Substitutions in a minibinder against a Chthoniobacterales response regulator

The surface that the binder covers belongs to a response regulator transcription factor from a Chthoniobacterales bacterium. It spans several helices and a loop, mixing hydrophobic side chains with arginines and uncharged polar residues.

Target sequence: MRVLIADDERAFATTFADLLRSCGHEVVDVVFSGLDAIRSYHRHRPDVVLMDFNMARLNGLTACRNILSSDPAGRIIFLTGVSNAADLDPLLSGAIASLRKPIKVQELEDVLRNLQGGPAAPAQADGK

Starting sequence of the 80-residue binder: MSKEEKIEELEEDRRELKELLKDQARRMKIRRRKLNNSNLSPEQKERIEKLIKEGMPDFNDLMKEVEKIDKEIKELKERQ

This is the structural model for those sequences.
Amino acid sequence: MRVLIADDERAFATTFADLLRSCGHEVVDVVFSGLDAIRSYHRHRPDVVLMDFNMARLNGLTACRNILSSDPAGRIIFLTGVSNAADLDPLLSGAIASLRKPIKVQELEDVLRNLQGGPAAPAQADGK
Amino acid sequence: MSKEEKIEELEEDRRELKELLKDQARRMKIRRRKLNNSNLSPEQKERIEKLIKEGMPDFNDLMKEVEKIDKEIKELKERQ
């Protein structure tokens, strides 16, 4: 998948990008603020955005809503340090999922596989 | 990076945040016009009303970021 990473923890974002690339994903950009996430989304039109909540120069929630206001088909997964899942309600943010840091690559891969067709999606995947 | 270069980056960020505010305001105006001037299904009306309601906190967050940038610029200018 073509992935945009928006997280202001630069060492984490860079290392995670390398990890995703080794798993066969294309990381189209790594940005460190909500404002840059919006800029980069419109430039690259990724398949999915991995968005941190707590970023300088606009938080991830507002960035997510801005992106979805202009592109309702946008797919955003929040990365959060919050331990309480109730604060991560996708219906409130419009995001499709939330993952708690530290992120396990397998957990992310499971979410991404579900986006591409789901584990039991027989006919939509084009019965080639 | 020099102090002037950092101030210039902050001013650019402020300018882009203000453009996002203008775009959000334009979208809200279009949405409100749709509610008033169109025959909408109940589901379409509810979705548009939700988008308007959710957009109000985003205006506040964008304005807060502009205010933070204004403070950062002021502090840099005072740090002689």
């Amino acid at each position: 998948m073509r992935v945009l990473i928006a997280d202001d923890e630069r060492a984490f974002a860079t290392t995670f990008a390398d990890l995703l690339r080794s798993c066969g994903h294309e990381v189209v950009d790594v940005v460190f603020s909500g404002l840059d996430a919006i800029r980069s989304y419109h430039r690259h039109r990724p398949d999915v955005v991995l968005m941190d909540f707590n970023m300088a120069r606009l938080n991830g929630l507002t960035a997510c809503r801005n992106i979805l206001s202009s592109d309702p088909a946008g797919r955003i997964i929040f990365l959060t340090g919050v331990s309480n899942a109730a604060d991560l309600d996708p219906l409130l943010s419009g995001a499709i999922a939330s993952l708690r840091k530290p992120i396990k690559v397998q957990e992310l891969e499971d979410v991404l596989r579900n986006l591409q067709g789901g584990p039991a999606a027989p006919a939509q995947a084009d019965g080639k | 990076m020099s102090k002037e270069e950092k101030i210039e980056e902050l001013e650019e960020d402020r300018r882009e945040l203000k453009e996002l505010l203008k775009d959000q305001a334009r979208r809200m105006k279009i949405r409100r016009r749709k509610l008033n001037n169109s025959n909408l299904s109940p589901e379409q009306k509810e979705r548009i009303e939700k988008l308007i309601k959710e957009g109000m906190p985003d205006f506040n967050d964008l304005m807060k970021e502009v205010e933070k940038i204004d403070k950062e610029i002021k502090e840099l200018k005072e740090r002689q």

All structures and outcomes here are computed predictions, and none has been checked by experiment. Each trial makes substitutions in the reference, the best design so far. The first reference is the starting design, which the model cannot place on the target with confidence.

The first trial makes Leu10Ile, Asp13Thr and Leu17Met in the binder's first helix. In silico, affinity declines relative to the reference. Neither design has a reliable placement, so contacts cannot explain the difference.

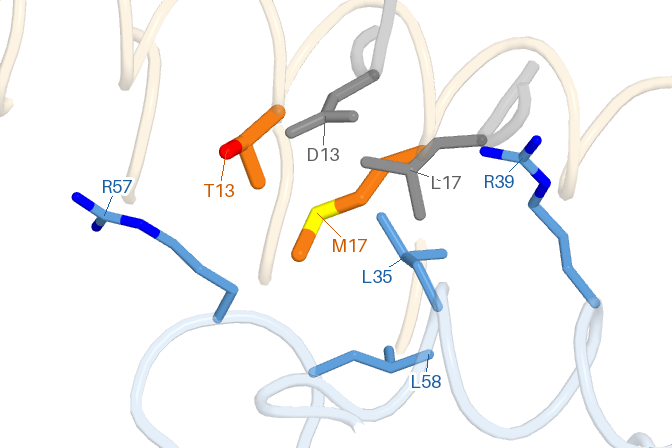
Asp13Thr and Leu17Met with target Leu35, Arg39, Arg57 and Leu58; in close-ups, old side chains are gray, new ones orange and target residues blue. Dashes in these pictures mark polar contacts in a single prediction; only those that persist from model to model count as bonds in the text.

Asp61Asn, Leu62Tyr and Ile69Val, in the second helix, greatly improve predicted binding. A defined complex now appears. Binder Asn61 and Tyr62 both rest against target Leu58 and Thr62. Asn61 hydrogen-bonds to the target's Asn59 and Thr62, and Tyr62 to its Asn66, while binder Val69 lies against target Arg57. Tyrosine offers a hydroxyl that leucine lacks, which may suit this partly polar patch, though the credit cannot be divided. All three substitutions enter the reference.

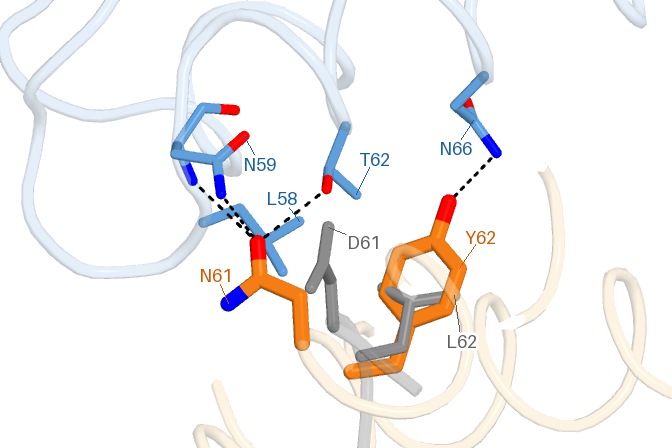
Asp61Asn and Leu62Tyr with target Leu58, Asn59, Thr62 and Asn66.

Leu10Phe, Glu65His and Glu72Asn together may render the binder far less potent than the reference. In the reference, binder Leu10 only grazes target Arg57, but both glutamates form salt bridges with it. The variant has no dependable placement, plausibly because it gives up this charge pairing.

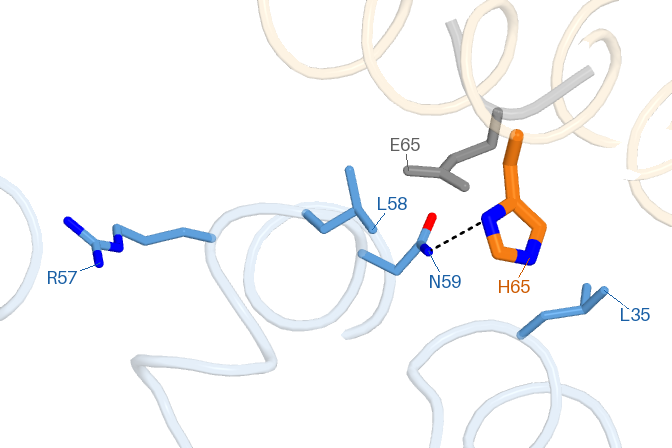
Glu65His with target Leu35, Arg57, Leu58 and Asn59.

With Asp13Pro, Leu17Phe and Lys50Arg, computed affinity falls steeply. Binder Asp13 lies against target Leu35 and pairs with target Arg39 and Arg57, whereas proline merely brushes Leu35. Binder Phe17 keeps the leucine's partners, target Leu35, Arg57 and Leu58, and Arg50 finds no lasting contact. Proline is the likeliest culprit, since it removes the charge and tends to disrupt helices.

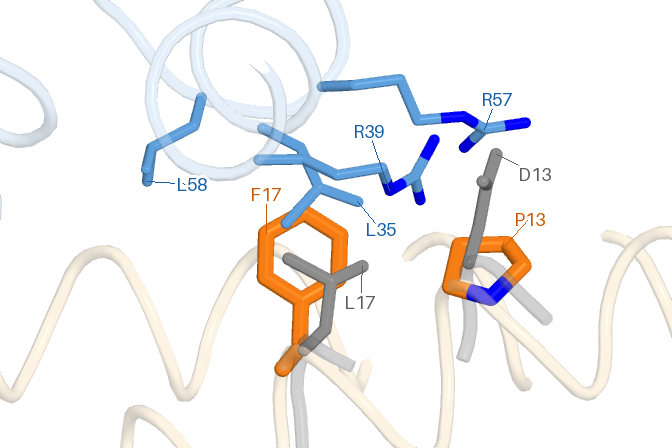
Leu17Phe and Asp13Pro with target Leu35, Arg39, Arg57 and Leu58.

After Glu12Leu, Leu20Phe and Glu72Leu, binding is tentatively predicted to be much reduced. Binder position 12 stays marginal, and Phe20 sits more firmly against target Leu35 and Ile38 than the leucine does. Binder Leu72, however, cannot keep the salt bridge to target Arg57, a loss that may outweigh the added packing.

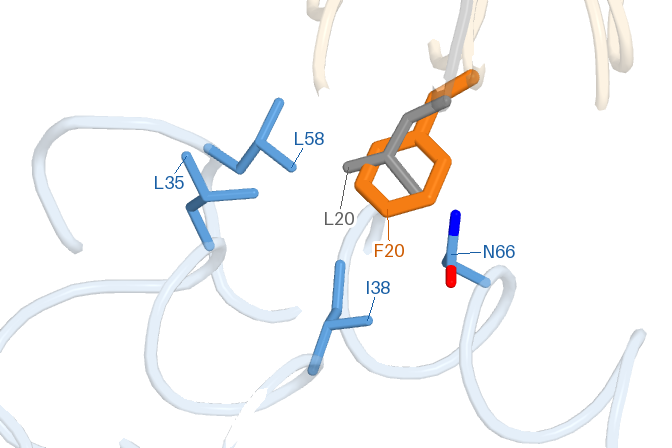
Leu20Phe with target Leu35, Ile38, Leu58 and Asn66.

Lys50Arg and Glu54Val, in the second helix, are predicted to make the binder more potent. Binder Arg50 settles against target Leu92, which the lysine hardly reaches. Val54 trades a backbone hydrogen bond to target Arg65 for packing against that residue and Leu92. Better cover of the hydrophobic leucine is a reasonable explanation, and both substitutions are carried forward.

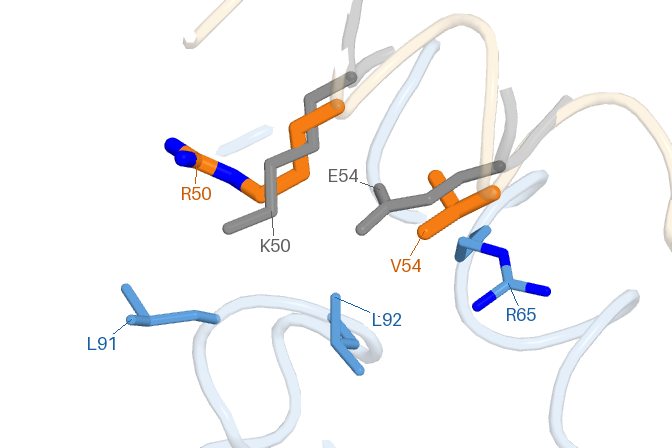
Glu54Val and Lys50Arg with target Arg65, Leu91 and Leu92.

The variant with Val54Leu, Asn61Thr and Lys68Met has lower affinity in silico than the reference. Binder Leu54 keeps target Leu92 but loses Arg65. Binder Thr61 still touches target Thr62 but makes none of the asparagine's hydrogen bonds, and Met68 gives up a faint contact with target Arg57. Poorer fit at binder position 54 or 61 could account for the decline.

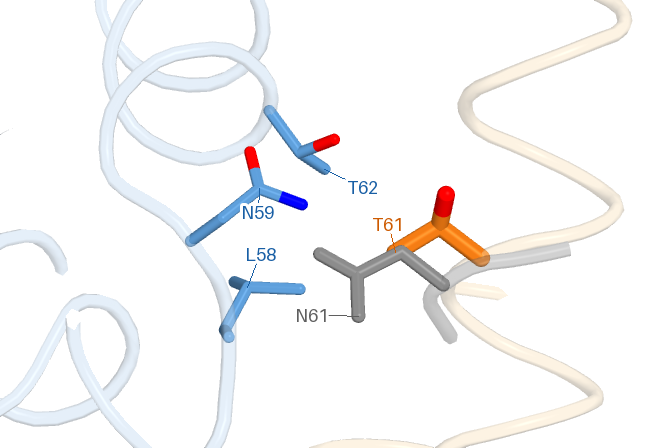
Asn61Thr with target Leu58, Asn59 and Thr62.

Leu10Ile, Val69Tyr and Glu72Ser sharply reduce modelled binding. Binder Tyr69 adds a hydrogen bond to target Arg57, but Ile10 and Ser72 make no steady contact, and the salt bridges from binder positions 65 and 72 both disappear. A neutral hydrogen bond seems a poor exchange for charge pairing with this arginine.

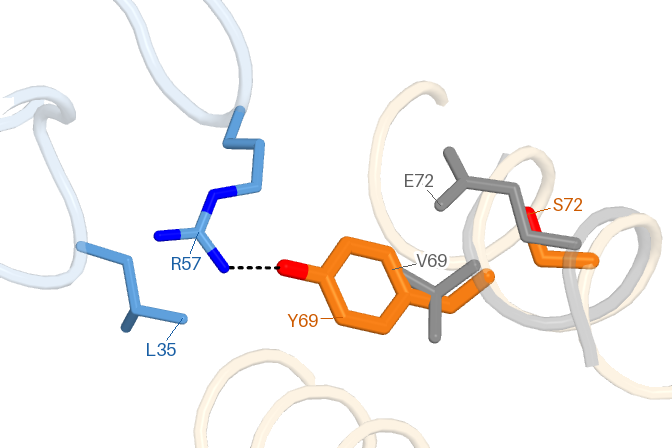
Val69Tyr and Glu72Ser with target Leu35 and Arg57.

Glu12Tyr, Arg27Ala and Asn61Leu may leave the binder much less potent. Binder Tyr12 gains packing against target Arg39, while Ala27 loses the arginine's contact with target Ser69. The side chain of binder Leu61 cannot hydrogen-bond and only skims target Asn59 and Thr62, suggesting that this spot prefers a polar partner.

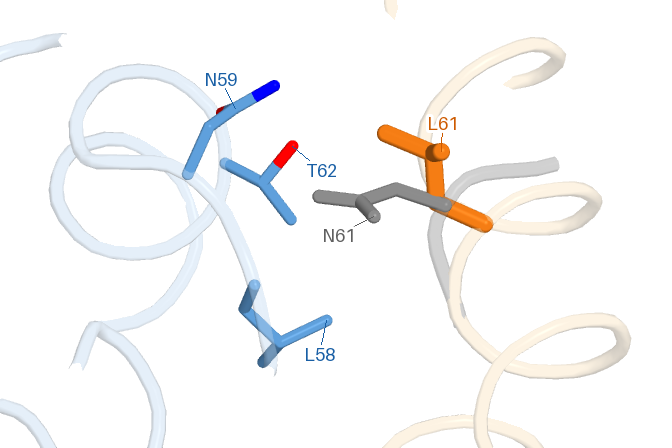
Asn61Leu with target Leu58, Asn59 and Thr62.

Computed affinity declines with Glu12Leu and Glu65Gln. Binder position 12 remains at the fringe of target Arg39. Binder Gln65 lies against target Arg57 and Leu58 as the glutamate does, but without the salt bridge, and binder Leu17 and Asn61 slip away from Leu58. Because glutamine preserves the shape, the missing charge is the natural suspect.

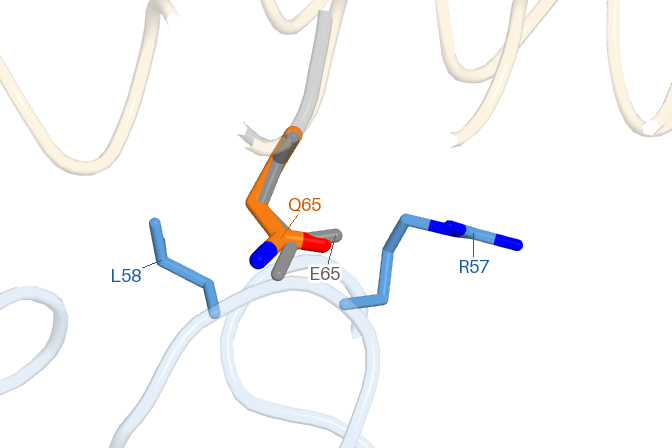
Glu65Gln with target Arg57 and Leu58.

Predicted binding after Asp13Tyr, Leu20Val and Glu72Val is greatly reduced. The model can no longer position the binder reliably. Shortening the lightly engaged binder Leu20 may matter less than removing the acids that pair with target Arg39 and Arg57.

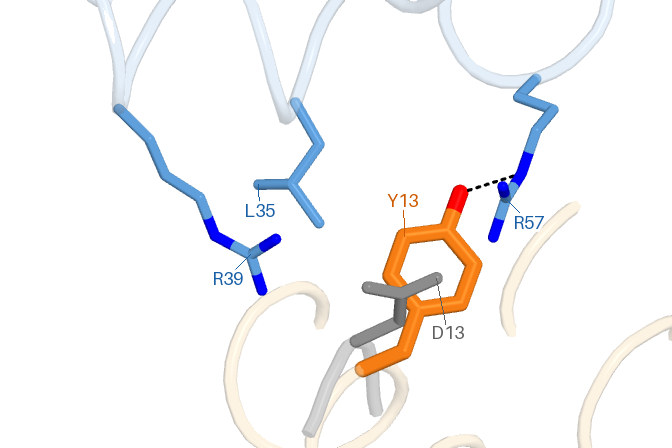
Asp13Tyr with target Leu35, Arg39 and Arg57.

Glu16Asp, Leu17Phe and Lys68Gln may render the binder more potent than the reference. Binder Asp16 keeps the salt bridge to target Arg39 with less packing, Phe17 occupies the leucine's place against target Leu35, Arg57 and Leu58, and Gln68 stays peripheral. Binder Glu65 gains a hydrogen bond to the backbone of target Leu58, while Asn61 lets go of target Leu58 and Asn59.

The larger ring may fill its site better, but the contacts do not clearly explain the gain. All three substitutions join the reference. Phe17 and Arg50 have now both appeared in improved designs, which strengthens the case against proline in their earlier trial.

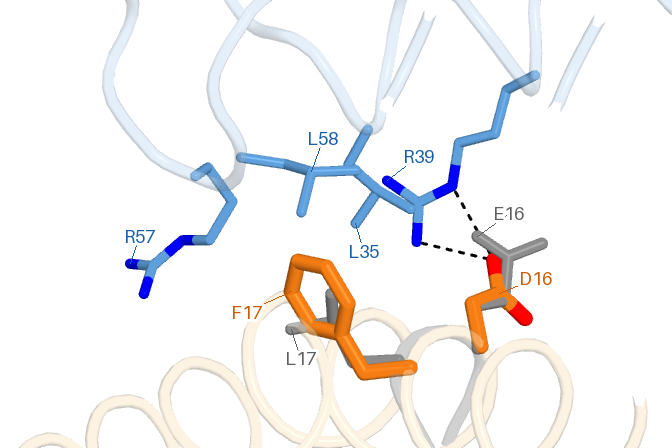
Leu17Phe and Glu16Asp with target Leu35, Arg39, Arg57 and Leu58.

In silico, Arg27Tyr, Asp58Phe and Tyr62Asn lower affinity by a wide margin, and the placement becomes uncertain. In the reference, binder Arg27 touches target Ser69, and binder Asp58 hydrogen-bonds to target Thr62 and pairs with target Arg65. Phenylalanine can form neither bond, and asparagine at binder position 62 lacks the ring that covers target Leu58. Either change could undermine the interface.

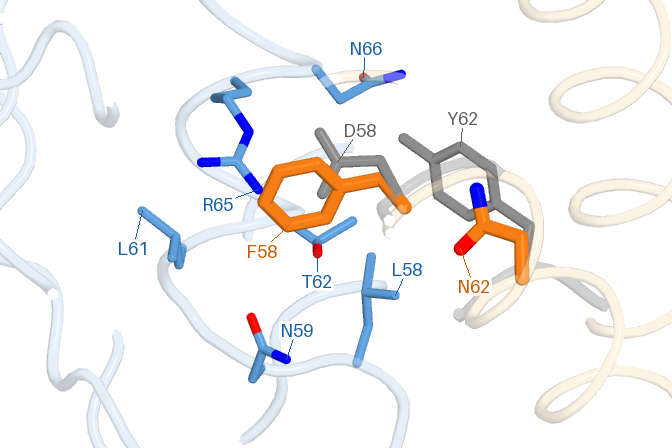
Asp58Phe and Tyr62Asn, overlaid on the reference's pose, with target Leu58, Asn59, Leu61, Thr62, Arg65 and Asn66.

Binding is tentatively predicted to weaken after Ser41Gly, Asn61Asp and Glu65Asp. Binder position 41 lies in a loop and has no steady target contact either way. Binder Asp61 hydrogen-bonds to target Asn59 as well as Thr62. The shorter Asp65 keeps its bond to the backbone of target Leu58 but no longer packs against that residue, and binder Arg50 leaves target Leu91. Length, as well as charge, may matter at binder position 65.

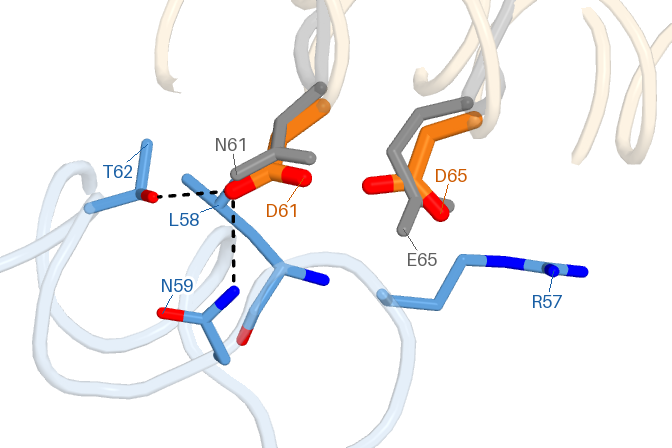
Asn61Asp and Glu65Asp with target Arg57, Leu58, Asn59 and Thr62.

Tyr62Ala, Glu65Tyr and Glu72Asp are expected to make the binder far less potent. No trustworthy complex emerges. Alanine strips away the ring and hydroxyl facing target Leu58 and Asn66, while the acids beside target Arg57 are replaced or shortened, so several causes are possible.

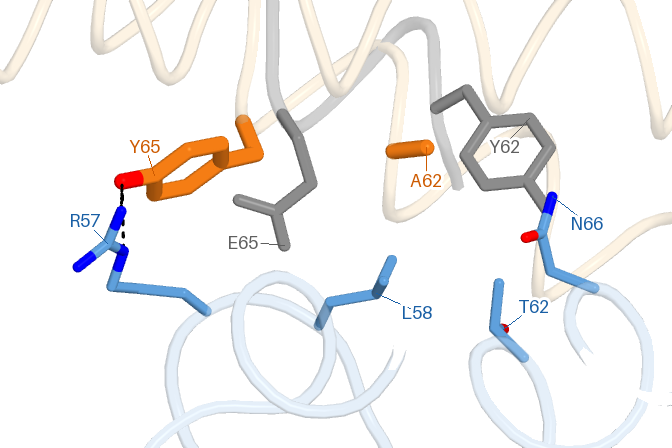
Glu65Tyr and Tyr62Ala with target Arg57, Leu58, Thr62 and Asn66.

The Asp13Met, Asp16Tyr and Glu65Trp variant drops far below the reference in computed affinity. It too lacks a settled placement. Bulky neutral residues replace the acids facing target Arg39 and Arg57, probably costing charge pairing and perhaps crowding the interface.

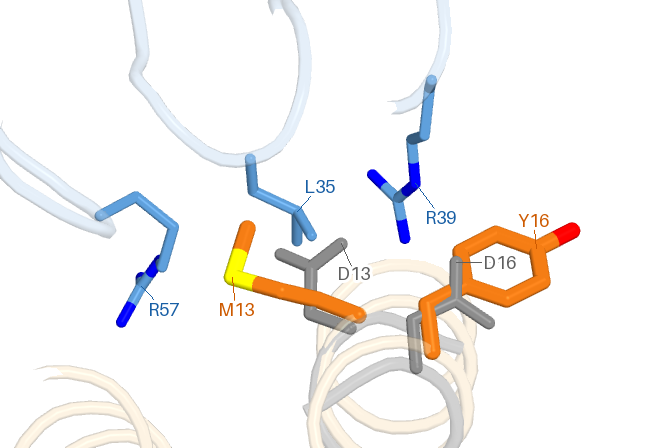
Asp16Tyr and Asp13Met, overlaid on the reference's pose, with target Leu35, Arg39 and Arg57.

Modelled binding after Tyr62Ser, Glu65Trp and Val69Gln is much reduced, and the binder's position is again unclear. In the reference, these residues line the target's Arg57 and Leu58. Serine retains a hydroxyl but probably cannot match tyrosine's reach or packing, and tryptophan may be too large for the glutamate's place.

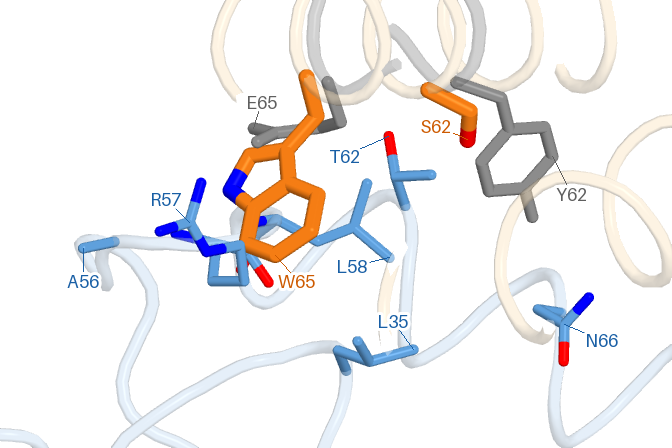
Glu65Trp and Tyr62Ser, overlaid on the reference's pose, with target Leu35, Ala56, Arg57, Leu58, Thr62 and Asn66.

Glu12Val and Glu65Thr may make the binder far less potent than the reference. Binder Val12 remains marginal. Thr65 touches target Arg57 and bonds to its backbone but loses target Leu58, and binder Asp13 loses its salt bridge to Arg57. Binder Asn61 regains hydrogen bonds to target Asn59, apparently without compensating. A short neutral residue seems ill suited to binder position 65.

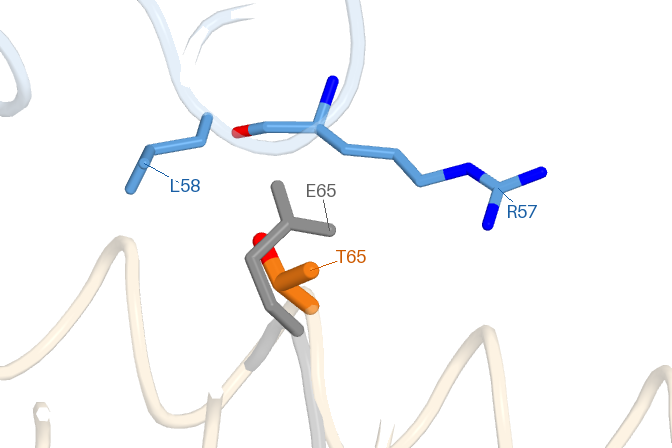
Glu65Thr with target Arg57 and Leu58.

The best design overall carries Glu16Asp, Leu17Phe, Lys50Arg, Glu54Val, Asp61Asn, Leu62Tyr, Lys68Gln and Ile69Val. It is predicted to bind far better than the starting design, with a confidently modelled interface.

Final sequence: MSKEEKIEELEEDRRDFKELLKDQARRMKIRRRKLNNSNLSPEQKERIERLIKVGMPDFNNYMKEVEQVDKEIKELKERQ

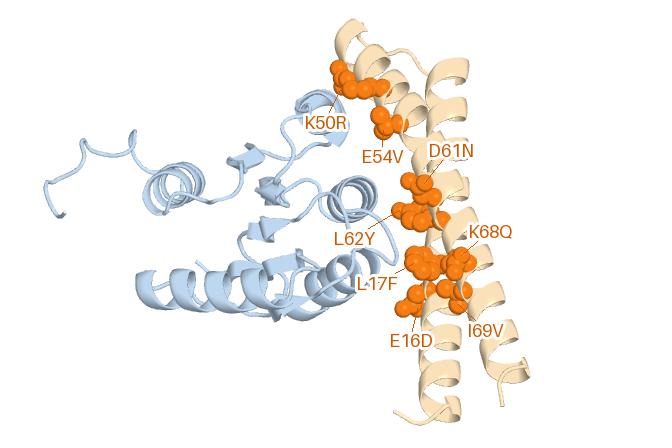
The final complex, with the target pale blue, the binder pale orange and side chains that differ from the start as orange spheres.

The predictions favor a binder that meets the target's arginines with acids: Asp13 for target Arg39 and Arg57, Asp16 for Arg39, Glu72 for Arg57, and Asp58 for Arg65. Binder position 65 appears to need glutamate, which lies along target Arg57 and Leu58 and reaches the latter's backbone. Every variant that replaces it fares worse.

Between these charges, the predictions favor hydrophobic packing, with binder Phe17 against target Leu35 and Leu58, and Leu20 against target Ile38. Binder Tyr62 combines a ring for target Leu58 with a hydrogen bond to target Asn66, and Asn61 supplies a polar partner for target Thr62. Compact valines at binder positions 54 and 69 rest against target Arg65 and Arg57, while binder Arg50 and Arg27 reach target Leu91 and Ser69.

The models argue against trading the interface acids for neutral or bulky residues, shrinking binder Tyr62, making binder position 61 hydrophobic, or placing proline in the first helix. Since every trial combines substitutions, these preferences are inferences, firmest where a pattern recurs.